# Binder design against a CHRD domain-containing protein

The target is a CHRD domain-containing protein from a Gemmatimonadaceae bacterium.

Target sequence: MSRKTITRLKPLLMPGFSAILALLSLTTAPLNARAMVHSLAKWSADLAPPNGAVGPHGSVVLEPGRSPNHTRVRVVISGDTPGALRPWHLHVGVCGEQGPIIGPEQSYARIRINARGNGVAVIDLPIPFPEAGALFVNVHESVKAMETIVTCGQLVR

Starting minibinder: MSEDFLLPAASAEEFQLQLAFLSELHRLAREANSNRSDKSTPLAESVGKIFGELSRKYPGFSEDELRKKFDRFMAWYERRSR

The two are predicted to dock like this:
């Protein structure tokens, strides 16, 4: 039986492998600490009308939600049309793309624009806090004109 | 269609992988369009590069494991890309 594995094991590396494995175990502990830091971090975006159009502005903040598998999203809109009812979503990708909606669509309470042209939505999405990736928020004209984007924001950590 | 949603993952780790996968897929599509990259490159080849990149970034997952986790999504995506 040709057990070339004996010569490839490098017996001197077994004690080094144990030390390397111990270092990898310590590296695993920093990975757990990184996960905790990410749960405390936030994402933010400035909302602006696409292509420099005239329209509403605002901000978006993502924070860890009420539980480990939830993410709190706050959207603030200003300079919008009084009385408008704006659908909105978190999407994968960048502003201008048609990325999939993140989480259940029914979680996204529409934004009611008041008489001053202002609106706020705060939701607790049932998704883990995003650690990385490309995310953006679209605010749509209405449920009947979902393809029309009135403002968009690219999320940054 | 309701299938355009990012599906709830079985675990937080699977959610992060789904998000990373889709983020990279959209990045590659953007680069191909902007740089006049070979737009005839088959989708399967571009996706294979993404799995390679993700398995390096998430060393607990092999390319085979990633492909199995996304088989259902890939079948759906290929139908829509025809």
């Amino acid at each position: 039986m040709s057990r070339k594995t004996i010569t490839r094991l490098k017996p001197l590396l077994m004690p080094g492998f144990s030390a390397i494995l111990a270092l990898l175990s310590l590296t695993t502990a920093p990975l757990n600490a990184r996960a905790m830091v990410h749960s405390l971090a936030k994402w933010s975006a400035d909302l602006a009308p696409p292509n420099g159009a005239v329209g509403p502005h605002g901000s978006v903040v993502l924070e860890p939600g009420r539980s480990p598998n939830h993410t709190r999203v706050r959207v603030v809109i200003s300079g919008d049309t009084p009385g408008a009812l704006r659908p909105w979503h978190l999407h994968v990708g960048v502003c201008g793309e048609q990325g999939p909606i993140i989480g259940p669509e029914q979680s996204y309470a529409r934004i009611r624009i008041n008489a001053r042209g202002n609106g706020v939505a705060v939701i607790d999405l049932p998704i883990p806090f995003p650690e990385a990736g490309a995310l953006f928020v679209n605010v749509h004209e209405s449920v009947k004109a979902m393809e029309t984007i009135v403002t968009c924001g690219q999320l940054v950590r | 269609m309701s299938e355009d949603f990012l599906l709830p993952a079985a675990s937080a780790e699977e959610f992060q992988l789904q998000l990373a996968f889709l983020s990279e897929l959209h990045r590659l599509a953007r680069e191909a369009n902007s740089n006049r990259s070979d737009k005839s490159t088959p989708l399967a080849e571009s996706v294979g590069k993404i799995f390679g990149e993700l398995s390096r970034k998430y060393p607990g997952f092999s390319e085979d494991e990633l492909r199995k986790k996304f088989d259902r999504f890939m079948a759906w995506y290929e139908r829509r890309s025809r």

Every structure and binding outcome here comes from prediction rather than measurement.

1. If we make Phe5Leu/Arg30Tyr, do we lose predicted affinity? No, we gain it, and both substitutions carry forward. In the binder's opening loop, Phe5 touched target Ile101 and Glu105, whereas Leu5 only grazes Ile101. On helix 1, Tyr30 stays against target Glu97 without arginine's salt bridge. The binder shifts, and its His26 gains a hydrogen bond to the backbone of target Gln98. This repositioning may outweigh the lost contacts.

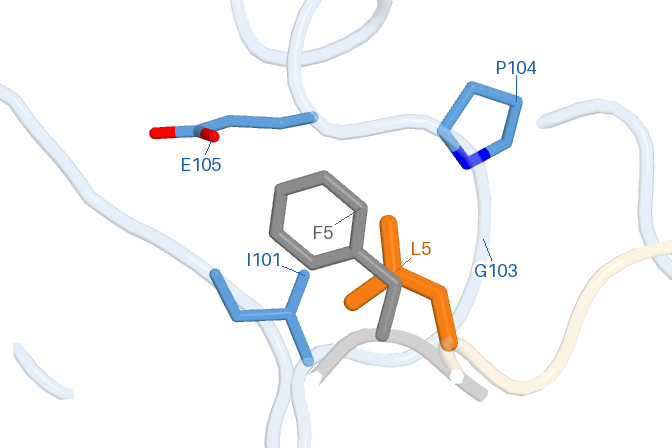
Phe5Leu near target Ile101 and Glu105, with the old side chain gray, the new one orange and target residues blue. Here and below, any dashes link polar atoms that lie close in one sampled model; the text counts only contacts that most of the models share.

2. Would Tyr30Ile/Phe73Met/Arg80Asn outcompete the best design so far? No, it is predicted to lose badly. Ile30 still touches target Glu97, but helix 3 comes loose: Met73 loses phenylalanine's contact with target Pro100, and the shorter Asn80 loses arginine's hydrogen bond to target Gln98. Binder Trp76 also leaves target Gln98 and Gly99, suggesting that this helix's grip matters.

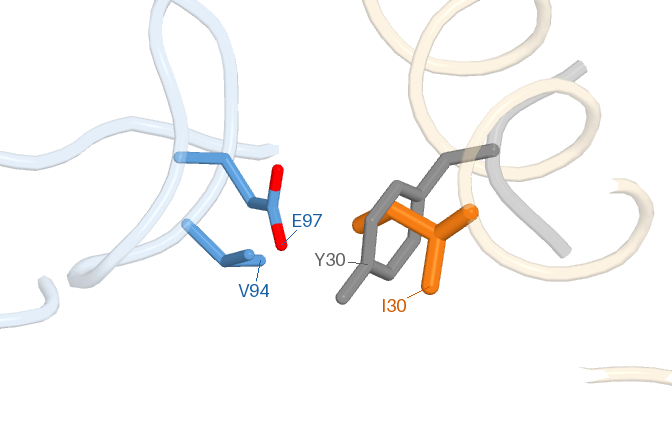
Tyr30Ile near target Val94 and Glu97, with the old binder laid onto the new pose.

3. Does Leu19Thr/Phe73Trp/Trp76Asn damage binding? It does; predicted binding suffers greatly, and no reliable placement emerges. Leu19, on helix 1, had touched target Pro130, while binder Phe73 and Trp76 met target Pro100. Prolines offer nonpolar surfaces that the smaller, polar threonine and asparagine probably cover poorly.

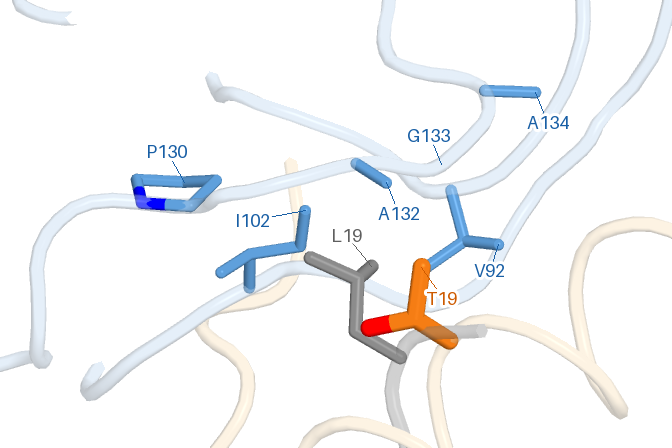
Leu19Thr near target Val92 and Pro130, with the variant laid onto the earlier pose.

4. Is Leu6Thr/Phe15Ile/Gln16Asn predicted to be an improvement? No, it is a large step backward, with no dependable docking. Binder Leu6 only brushed the target, but on helix 1, Phe15 lay against target Ile102, Ile127 and Pro128, and Gln16 hydrogen-bonded to the target backbone at Phe129 and Glu131. The shorter replacements may not reach these partners.

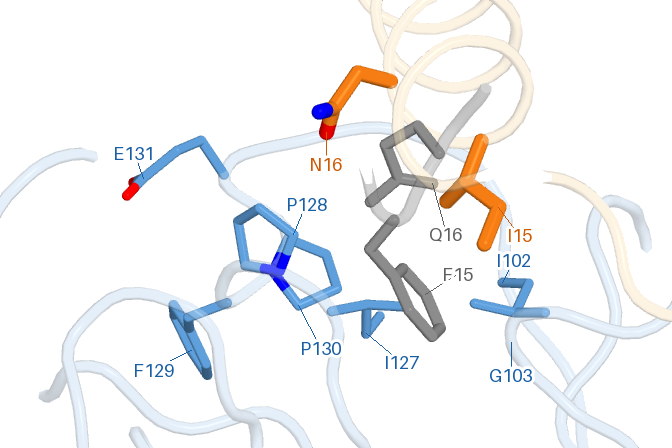
Gln16Asn and Phe15Ile near target Ile102, Ile127, Pro128, Phe129 and Glu131.

5. If we make Leu7Val/Tyr77Ile, do we lose predicted affinity? Yes, it falls steeply. Val7 gives up only a faint touch on target Gly103. On helix 3, Ile77 lacks a hydroxyl and loses tyrosine's hydrogen bond to target Glu97, while binder Arg80 loses its bond to target Gln98. These polar losses seem the likelier cause.

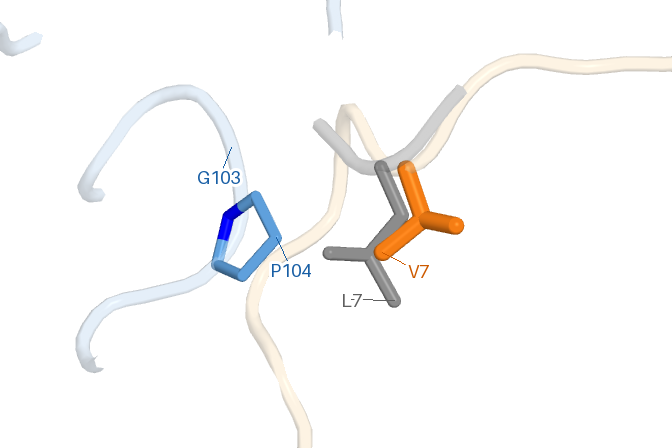
Leu7Val near target Gly103 and Pro104.

6. Would Gly60Gln outcompete the best design so far? No, it is expected to lose by a wide margin. Neither residue at this binder loop position holds on to the target, yet binder Phe73 leaves target Pro100 and binder Trp76 leaves target Gln98. Any effect is presumably indirect.

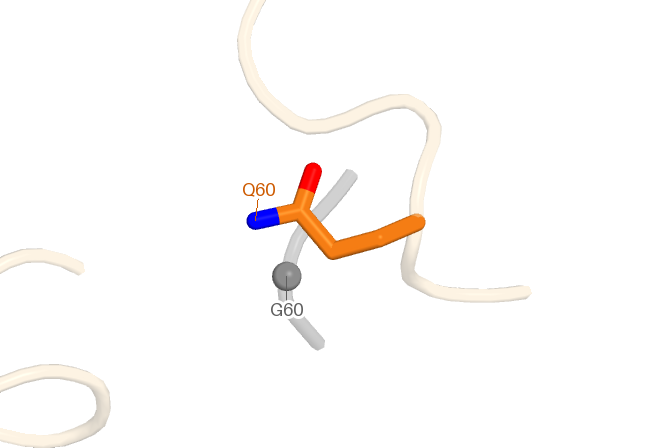
Gly60Gln, with the old binder laid onto the new pose and no target residue close enough to draw.

7. Does Phe73Leu/Trp76His damage binding? It does; modelled binding suffers severely. The original helix 3 rings together covered target Gln98, Gly99 and Pro100, and neither smaller replacement keeps a lasting contact. The binder moves, and its His26 loses the bond to target Gln98. This stretch seems to suit a broad aromatic surface.

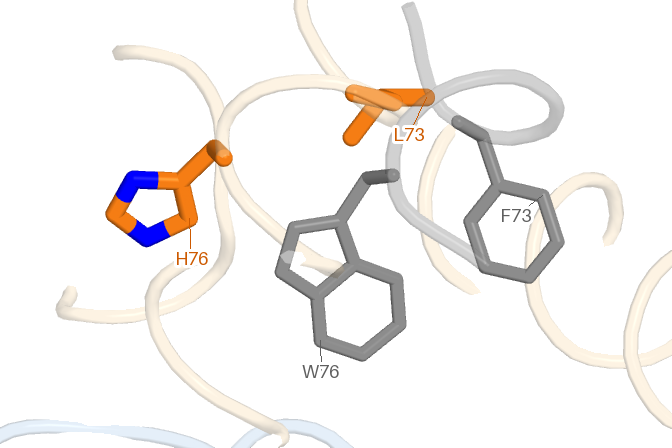
Trp76His and Phe73Leu, with the old binder laid onto the new pose and no target residue close enough to draw.

8. Is Leu7Glu/His26Val/Ser34Ala predicted to be an improvement? Yes, and all three substitutions carry forward. His26 had met target Gly93, Glu97 and Gln98; the compact, nonpolar Val26 instead rests on target Pro100. The binder resettles: its Leu22 reaches target Val92 and Pro100, its Tyr30 bonds to the backbone of target Gln98, and its Phe73 leaves Pro100. Glu7 and Ala34 make no persistent target contact, so valine is the likeliest contributor, though it is not tested alone.

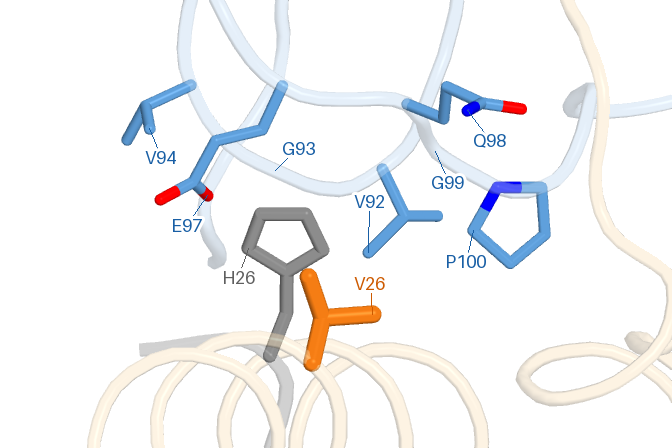
His26Val near target Gly93, Glu97, Gln98 and Pro100.

9. If we make Leu5Lys/Leu19Thr/Arg80Glu, do we lose predicted affinity? Yes, it drops sharply. Lys5 trades target Pro100 for a salt bridge with target Glu105, and Glu80 bonds to target Gln98 through its own backbone. Thr19, however, loses leucine's contact with target Pro130 and only skims Leu135, while binder Leu22 and Val26 leave Pro100. The new polar links apparently cannot replace this nonpolar packing.

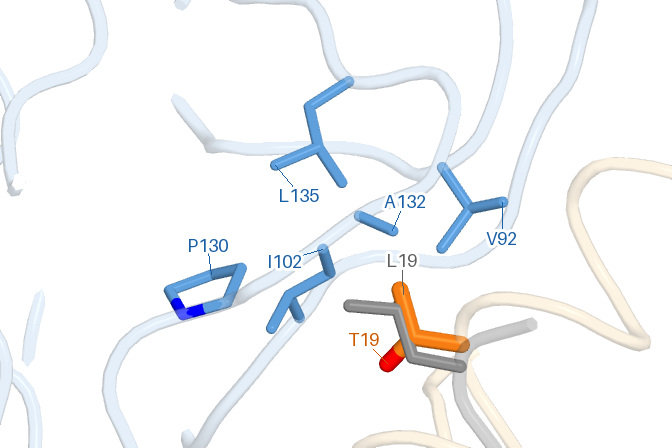
Leu19Thr near target Val92, Pro130, Ala132 and Leu135.

10. Would Ser2His/Ala12Glu/Leu19Ser outcompete the best design so far? No, it is predicted to fall far behind, with no trustworthy placement. Binder Ser2 had touched target Ile101, and Ala12, on helix 1, sat against target Pro128. Glutamate may crowd that proline with a charged group, while serine offers little to cover target Pro130 and Leu135.

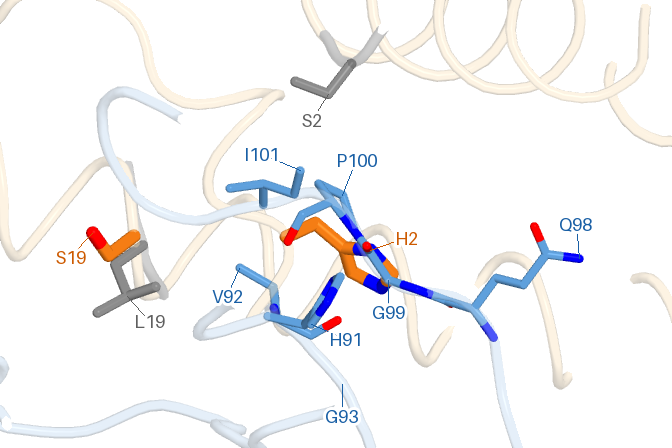
Leu19Ser and Ser2His, with the variant laid onto the earlier pose and target Val92, Pro100 and Ile101 among the residues drawn.

11. Does Leu5Tyr/Leu19Ile damage binding? It does; predicted binding suffers. Tyr5 only grazes target Pro100, where leucine had rested. Ile19 is still hydrophobic but branches closer to the backbone, and it meets target Ile102 instead of Pro130 and Leu135. Binder Leu22 and Val26 lose Pro100 too, so shape probably matters alongside hydrophobicity.

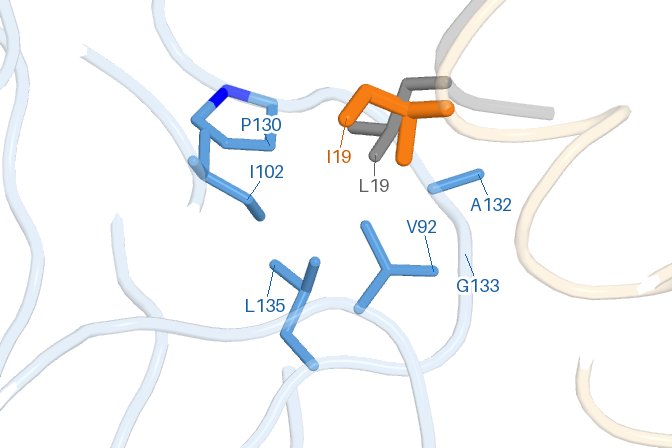
Leu19Ile near target Ile102, Pro130 and Leu135.

12. Is Leu19Gln/Arg80Asn/Arg82Asp predicted to be an improvement? No, it is a step backward. Gln19 exchanges leucine's nonpolar contacts for a hydrogen bond to the backbone of target Ala132. Asn80 still touches target Gln98, but the terminal Asp82 loses the backbone bond Arg82 made to it. Removing two arginines may also be unfavorable near target Glu97.

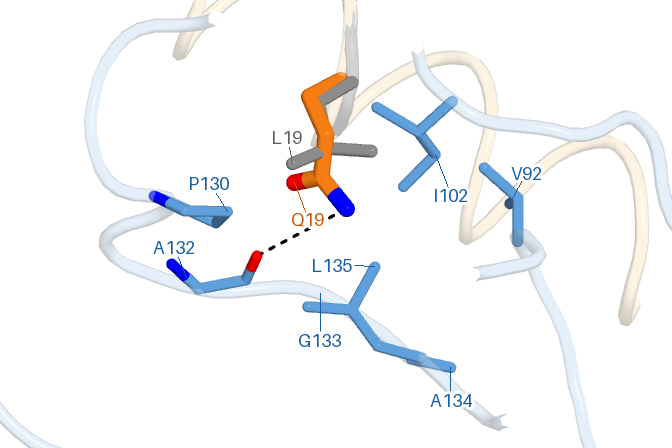
Leu19Gln near target Pro130, Ala132 and Leu135.

13. If we make Leu19Gly/Tyr30His/Trp76Tyr, do we lose predicted affinity? Yes, a great deal, and no convincing complex forms. Glycine leaves no side chain for target Pro130 and Leu135 and may weaken helix 1. Smaller rings also replace Tyr30, which met target Glu97 and Gln98, and Trp76, which spanned target Gln98 to Pro100. These effects cannot be separated.

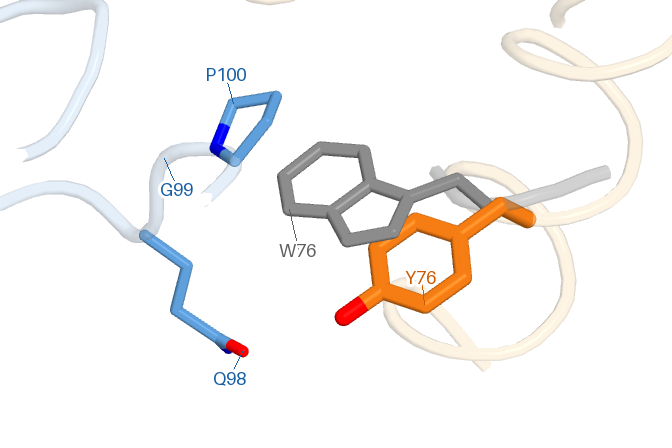
Trp76Tyr near target Gln98, Gly99 and Pro100, with the variant laid onto the earlier pose.

14. Would Leu6Met/Tyr30Asn outcompete the best design so far? Plausibly not; they look evenly matched in prediction, so neither substitution is kept. Met6 preserves leucine's nonpolar contact with target Ile102, and Asn30 hydrogen-bonds to target Glu97 in place of tyrosine's bond to Gln98. Binder Leu22 and Val26 lose target Pro100, perhaps offset by binder Leu19 reaching target Val92 and binder Tyr77 reaching Gln98.

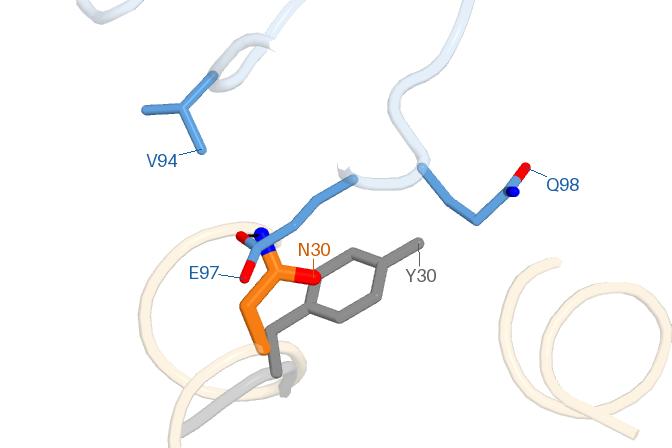
Tyr30Asn near target Val94, Glu97 and Gln98.

15. Does Gly60Gln damage binding in the current design? It doesn't; predicted binding improves, and the substitution carries forward. The loop residue still has no lasting target contact, so contacts do not explain the gain. The same substitution did much worse in round 6, so its effect may depend on the round 8 changes or reflect uncertainty in the prediction.

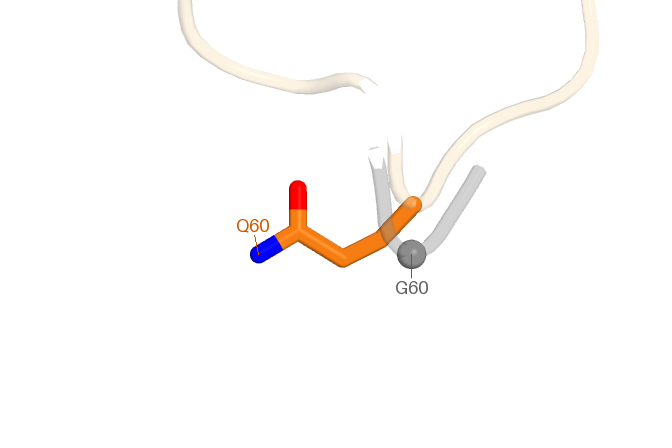
Gly60Gln, with no target residue close enough to draw.

16. Is Leu5Gly predicted to be an improvement? No, it is a step backward. Glycine removes the side chain that rested on target Pro100 and may loosen the binder's opening loop. As the only substitution here, it suggests that Leu5 contributes to the interface.

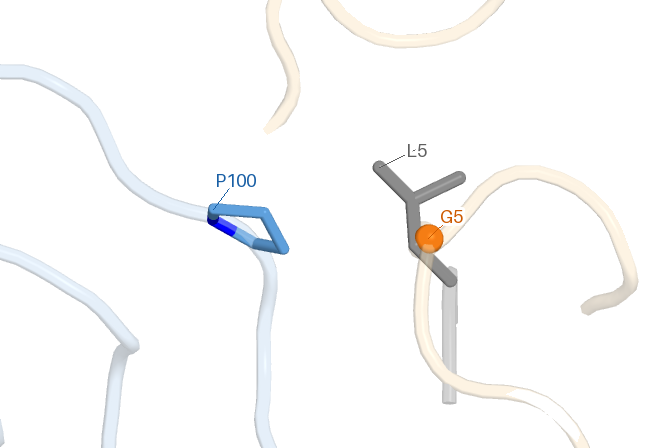
Leu5Gly near target Pro100.

The best design overall comes from round 15 and carries Phe5Leu/Leu7Glu/His26Val/Arg30Tyr/Ser34Ala/Gly60Gln. It is predicted to bind far better than the starting design, with a confidently modelled interface.

Final sequence: MSEDLLEPAASAEEFQLQLAFLSELVRLAYEANANRSDKSTPLAESVGKIFGELSRKYPQFSEDELRKKFDRFMAWYERRSR

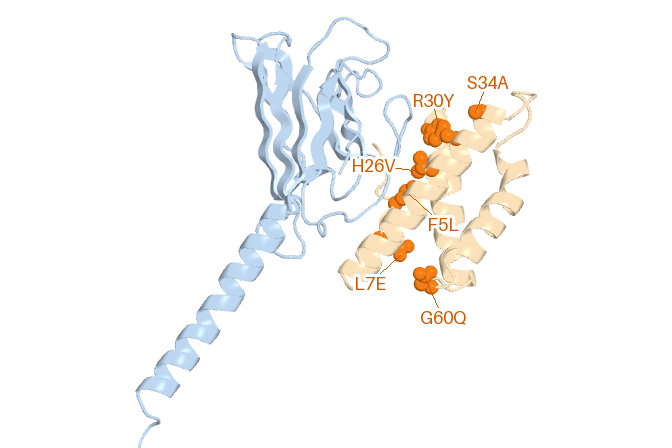
The final complex, with the target pale blue, the binder pale orange and side chains that differ from the start as orange spheres.

The predictions favor nonpolar cover for the target's loops. Binder Leu5, Leu22 and Val26 gather around target Pro100, while binder Trp76 spreads its ring across Gln98 to Pro100. Binder Ala12 and Phe15 meet target Pro128, and binder Leu19 fits target Pro130 and Leu135. Binder position 6 appears to accept leucine or methionine against target Ile102.

The favored polar contacts mostly reach the target's backbone: binder Gln16 to Phe129 and Glu131, binder Ser23 to Ala134, and binder Tyr30 to Gln98, although asparagine also seems tolerated at position 30.

The predictions argue against glycine at binder position 5, smaller side chains at 76, and trading nonpolar packing for a salt bridge. Every variant replacing Leu19 also fares worse, even with isoleucine. Most of these substitutions come in combination, so the guidance for any single position remains an inference.